# Fitting a helical minibinder to EutQ

The site on EutQ, an ethanolamine utilization protein from Gammaproteobacteria, poses a problem of mixed chemistry. Its loops and strands place nonpolar side chains beside charges of both signs, so a binder has to cover greasy patches without burying polar groups that lack partners.

Target sequence: MIQPLAINVDQVRYTQRPLSGQARVKMGWSVPLEDEGPLLAGFARWDGDDSPYKILDYDEVLIVLEGHFGFQLESGERFEGGPHTTLRIPRDTAVKYFGTEAKVFFVITPPGE

Starting binder, with two helices: GETAREFLVRAAKQFNRASGAADRAQEKLLRLEDEAALGNVSEATLARWRRLVAELKAREQRAYDELRRAQARLERSQ

The predicted pose of the binder on its target:
């Protein structure tokens, strides 16, 4: 059964994300990867660009909390902003992420494999 | 055969999947390490999970390398 929770960003255990091109990336999950619900969520810290392409097998919504963050499509089109910007990436979209001293909250659905 | 763009798409999907698998295993390992510190998980169990995480990270690395090759191939075709 899915349980209610409240998790502050200070309670999140961040791990380094290698294989991010020139970007320095840390991520931590506030709705954990083993959760039984349809939504997973977490926080990321992102500084840099040139990250590798990903094609998501989930829908992703993010809000920028600090800094500047975004993603670029294969076409070159960019979607980005500073604090309180909402970003949405539909599944099956090829994206490269980028950020400058960025902190973001993200939600994905359904959980990826 | 497979075009440069089709190769990029396949490689990017594979990288995303490999990253997800490695993330799940790493998160599980962190919890198992916490439980082992409390005496609730054997060293044999930790060793098995450390090997699994290492294998999944190696798969992620190979998927990353293939993605870099796919991107380079696409750039050469333009």
């Amino acid at each position: 059964m899915i349980q209610p929770l409240a998790i502050n960003v200070d309670q999140v255990r961040y791990t380094q994300r290698p294989l991010s091109g020139q970007a320095r990336v840390k991520m931590g999950w506030s709705v954990p990867l083993e959760d039984e619900g349809p939504l997973l969520a977490g926080f990321a810290r992102w500084d840099g660009d040139d990250s590798p392409y990903k094609i998501l097998d989930y829908d992703e919504v993010l809000i920028v909390l600090e800094g500047h963050f975004g993603f670029q499509l294969e076409s070159g089109e960019r979607f980005e902003g500073g604090p309180h910007t909402t970003l949405r990436i539909p599944r099956d979209t090829a994206v490269k992420y980028f950020g400058t001293e960025a902190k973001v909250f993200f939600v994905i659905t359904p959980p990826g494999e | 055969g497979e075009t440069a763009r089709e190769f990029l798409v396949r490689a990017a999907k594979q990288f995303n999947r490999a990253s997800g698998a490695a993330d799940r295993a790493q998160e599980k390992l962190l919890r198992l390490e916490d439980e082992a510190a409390l005496g609730n998980v054997s060293e044999a169990t930790l060793a098995r999970w450390r090997r699994l995480v290492a294998e999944l990270k190696a798969r992620e690395q190979r998927a990353y390398d293939e993605l870099r090759r796919a991107q380079a191939r696409l750039e050469r075709s333009q």

All structures and outcomes were computed rather than measured, with each change judged by how a model rated the predicted interface. Each trial was compared with the baseline, the best design up to that point.

## Polar contacts of helix 1 and the aromatic contact of helix 2

Trial 1 made R24L/R31A. Binder R24 had rested against target L33 and hydrogen-bonded to the backbone of L33 and G112, while R31 formed a salt bridge with target E34. The pair was predicted to diminish binding. Leucine kept only the L33 contact, and alanine had no steady partner. Lost polar contacts may explain the decline, but neither substitution was isolated.

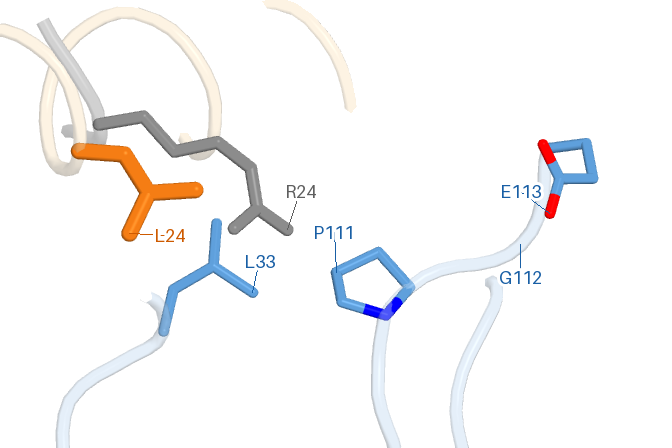
R24L beside target L33, G112 and E113, with the old side chain gray, the new one orange and target residues blue. Here and below, any dashes link polar atoms that lie close in one sampled model; a bond that most other predictions lack is treated as absent in the text.

Trial 2 combined N16M/R24T. Binder N16 had lain against target K54 and hydrogen-bonded to D57, and R24 had reached target L33 and G112. The modelled interaction got much weaker, and no reliable pose emerged. Methionine cannot donate asparagine's hydrogen bond, which may have contributed.

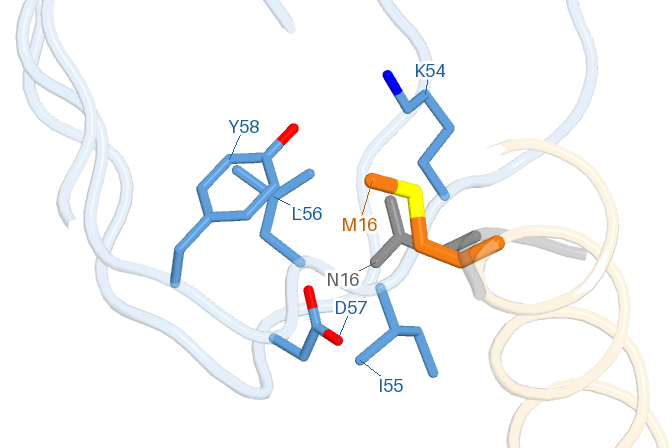
N16M near target K54 and D57.

Trial 3, D34Y/Y64I, changed both helices. Binder D34 had paired with target R13, and Y64 had covered target L19 and P52. The variant was predicted to bind far worse and could not be placed with confidence. Losing the charge pair, the ring at position 64, or both could have been responsible.

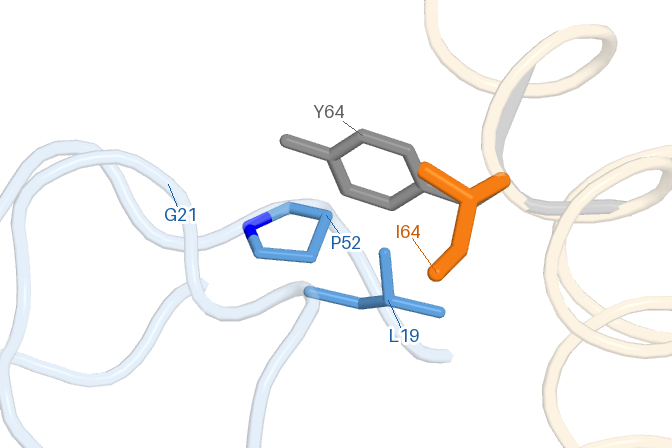
Y64I laid onto the earlier design's pose, beside target L19, G21 and P52.

Trial 4, Y64F, removed only the hydroxyl from the ring over target L19 and P52. This was predicted to be damaging. Phenylalanine touched the same residues, so the contacts did not explain the loss.

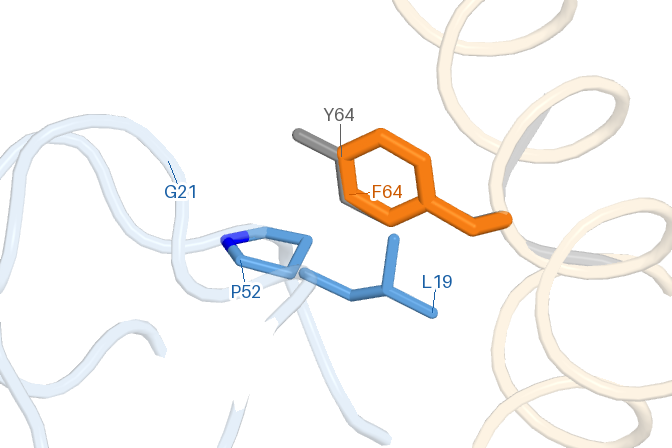
Y64F with target L19, G21 and P52.

In trial 5, N16K replaced the amide that met target K54 and D57. Predicted binding fell sharply, leaving the pose uncertain. Although lysine might seem a good partner for D57, it is longer than asparagine and may have been repelled by K54.

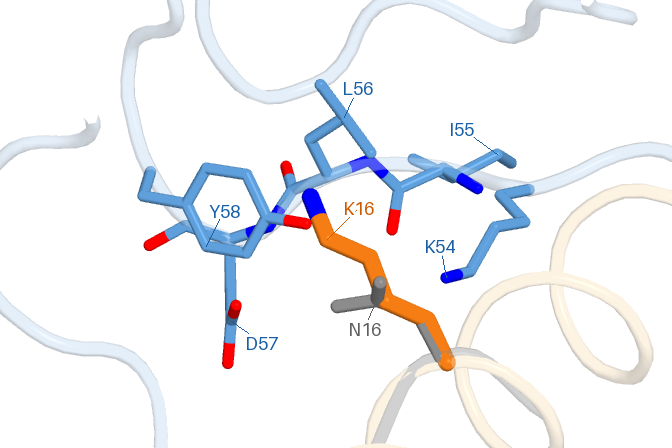
N16K laid onto the earlier design's pose, near target K54 and D57.

Trial 6 introduced R24Q/K28N. Binder R24 had bonded to the target backbone at L33 and G112, whereas K28 only grazed target E34. The modelled interaction weakened. Glutamine touched L33 without those bonds, N28 had no lasting contact, and binder E27 lost its packing against L33. Shorter reach or lost positive charge at either position could have mattered.

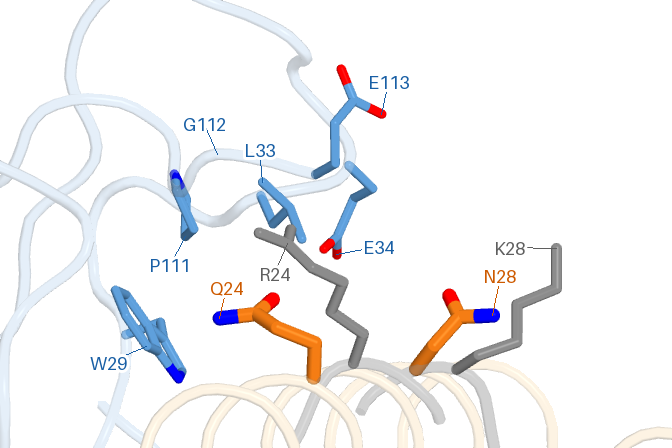
R24Q/K28N near target L33, E34 and G112.

Trial 7, R24L/D34A, replaced the same arginine and the aspartate paired with target R13. This design was predicted to bind worse. L24 still met target L33, but A34 found no partner. Contacts between binder E27 and target L33, and between binder L67 and target Y53, also disappeared. The missing salt bridge was a plausible cause, though it was not tested alone.

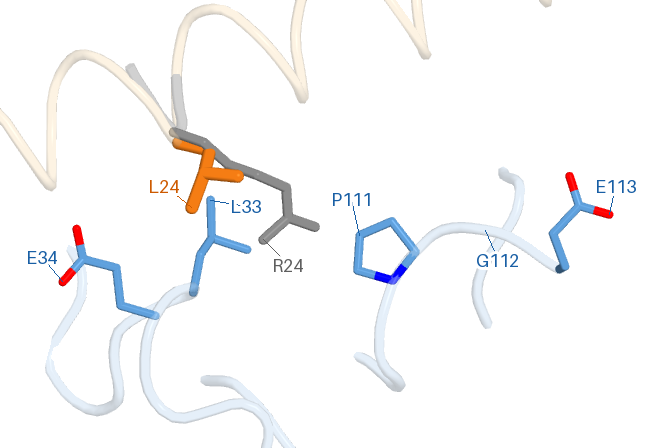
R24L with target L33, E34 and G112.

## Around target I55 and E74

Trial 8 made A12D/R17N. Binder A12 had nestled against target Y53, K54 and I55, while the binder's R17 only brushed target D57. The substitutions were predicted to be severely damaging, and no dependable pose remained. A carboxylate probably fitted poorly in alanine's tight space, although R17N could have shared the blame.

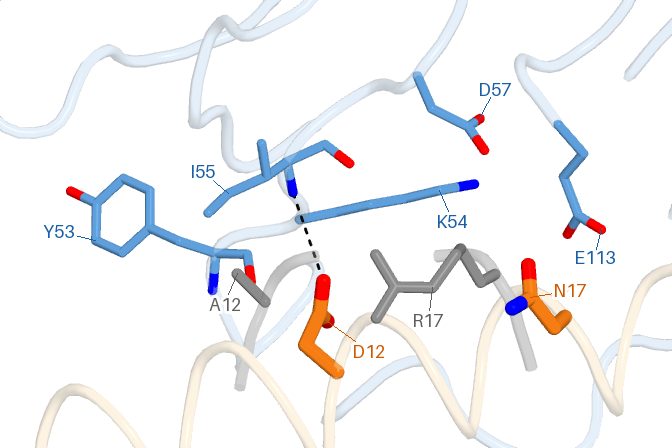
A12D/R17N near target Y53, K54, I55 and D57.

Trial 9, R5N, replaced an arginine that formed a salt bridge with target E74. The change was predicted to be tolerated, with no clear gain, and was not kept. Asparagine scarcely reached E74, suggesting that the bridge contributed little, as is common where water competes for the charges.

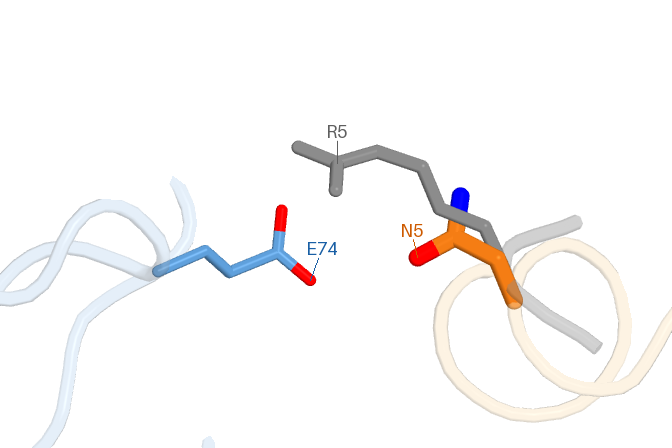
R5N beside target E74.

## The patch at target L19, P52 and Y53

Trial 10, Y64R, exchanged the ring over target L19 and P52 for a flexible cation. The variant was predicted to bind much worse, with no trustworthy placement. Charge probably suited these nonpolar neighbours poorly. Since even phenylalanine had fallen short, the preference appeared specific to tyrosine.

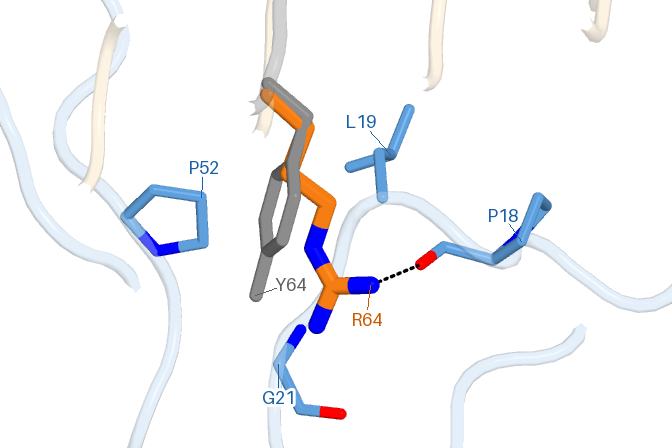
Y64R with target P18, L19 and P52.

Trial 11, L67V, shortened a side chain that lay against target P52 and Y53. It was predicted to boost binding greatly and became the baseline. Valine kept both contacts, and a backbone-to-backbone hydrogen bond appeared between binder A12 and target I55. Less bulk on helix 2 may have let helix 1 settle closer to the target strand.

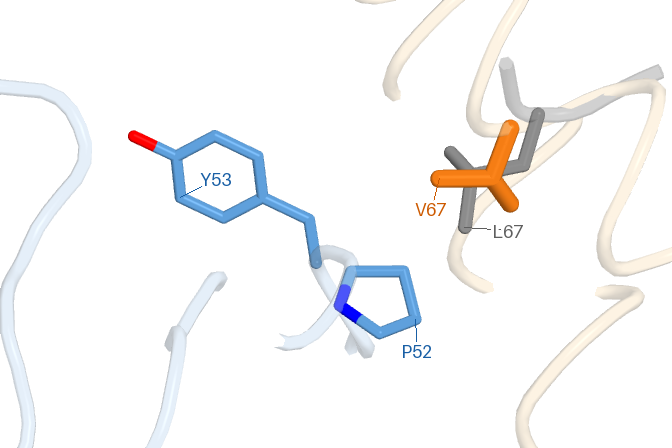
L67V against target P52 and Y53.

Trial 12 made F15Y/V67L. Binder F15 had contacted target L19, P52 and K54, and V67 had met target P52 and Y53. The modelled interaction became far weaker, so valine stayed. Y15 hydrogen-bonded to the L19 backbone, but leucine lacked the Y53 contact, and the bonds from binder A12 to target I55 and from binder N16 to target Y58 vanished. Restoring leucine could account for much of the loss, leaving tyrosine's own effect unclear.

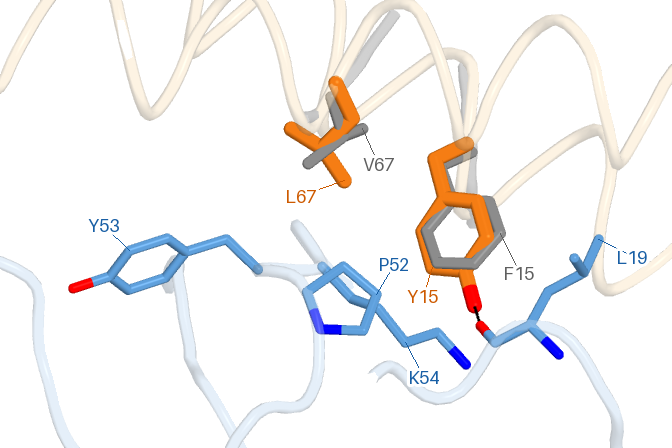
F15Y/V67L among target L19, P52, Y53 and K54.

## Contacts with the target backbone

Trial 13 tested R24V alone. In this baseline, arginine had touched target L33 and E113 and bonded to the backbone of L33 and G112. Predicted binding was essentially unchanged, and the baseline kept arginine. Valine retained only the L33 packing, so those hydrogen bonds appeared dispensable. Earlier losses involving position 24 may therefore have come from the accompanying substitutions, although the replacements and baseline differed.

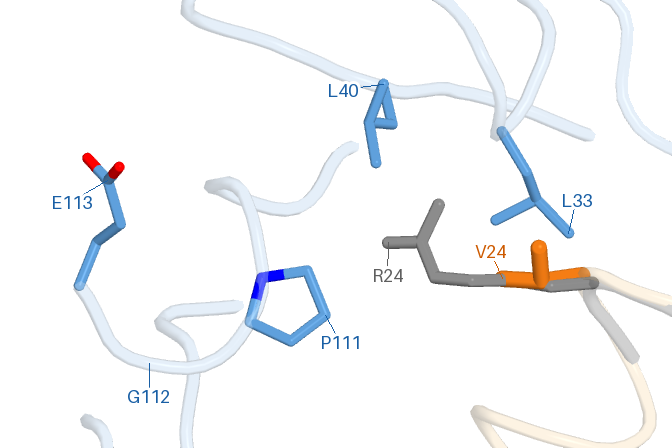
R24V near target L33, G112 and E113.

Trial 14, Q71S, shortened a glutamine that leaned on target Y53 and bonded to its backbone. The modelled interaction stayed about as strong, and the baseline stood. Serine only skimmed Y53, while binder R68 gained a hydrogen bond to the backbone of target D50, perhaps in compensation.

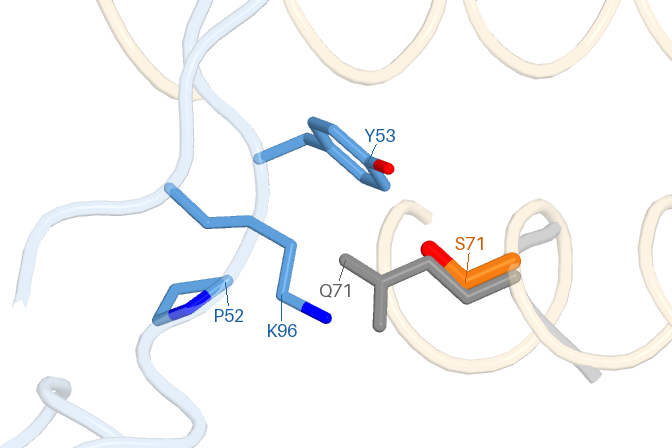
Q71S beside target P52, Y53 and K96.

Trial 15 combined A12S/Q71S. Binder A12 had sat against target Y53, K54 and I55 with a backbone bond to I55, and Q71 had engaged Y53. The pair was predicted to be advantageous, and both were carried forward. S12 packed against I55 and hydrogen-bonded to its backbone, and S71 did likewise with Y53. Binder F15 shifted its contacts from target L19 and P52 to P18. Because Q71S alone had been neutral, the gain probably came from A12S, alone or in cooperation with it. Serine offers a hydroxyl with little added bulk, which may suit so close an approach.

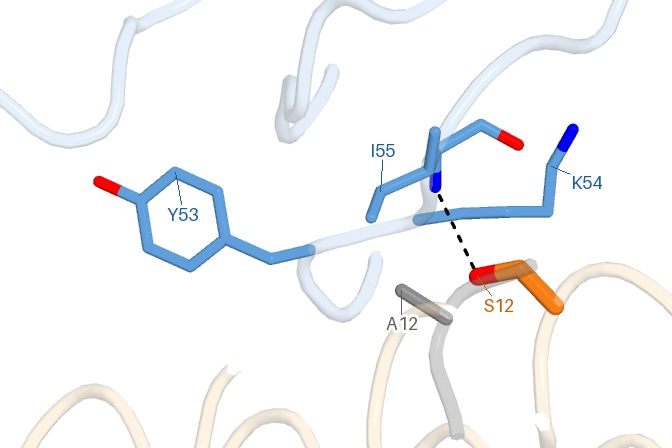
A12S against target Y53, K54 and I55.

Trial 16, Q61R, replaced a glutamine that touched target P18 and L19 and bonded to the L19 backbone. It was predicted to diminish binding and was dropped. Arginine made no consistent target contact, suggesting that the shorter, neutral amide matched this loop better.

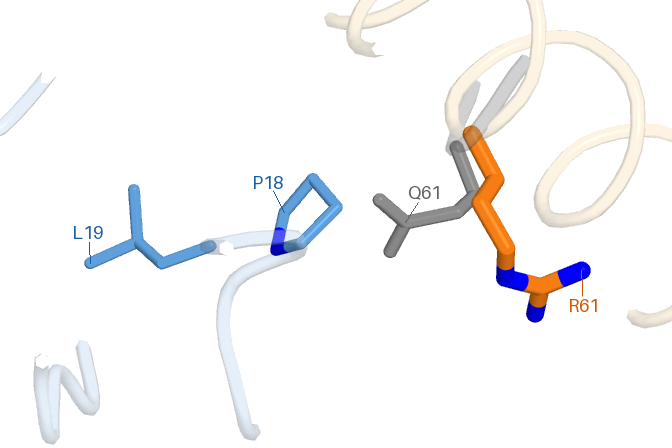
Q61R beside target P18 and L19.

## The whole interface

The best design came from trial 15. It carried A12S/L67V/Q71S and was predicted to bind far better than the start.

Its sequence: GETAREFLVRASKQFNRASGAADRAQEKLLRLEDEAALGNVSEATLARWRRLVAELKAREQRAYDEVRRASARLERSQ

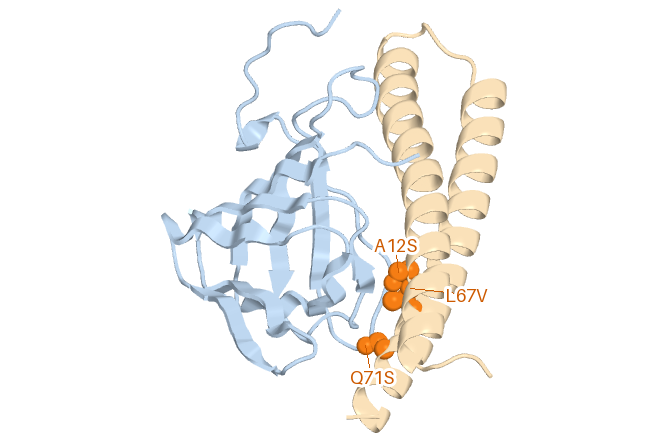
The final complex, with the target pale blue, the binder pale orange and side chains that differ from the start as orange spheres.

The predictions favored small binder side chains facing the target stretch from P52 to I55: valine over leucine at 67, and serine at 12, tested alongside serine at 71. They also favored tyrosine at 64 over target L19 and P52, asparagine at 16 for target D57, and glutamine at 61 for the L19 backbone. Support for keeping binder F15 and the salt bridges of R31 and D34 was less direct, resting on paired substitutions, while positions 5 and 24 each tolerated a smaller, neutral residue.

The predictions argued against long cations at 16, 61 and 64, against removing the Y64 hydroxyl, and probably against an acid at 12. Overall, they favored a close fit with neutral hydrogen-bonding groups at the centre of this site.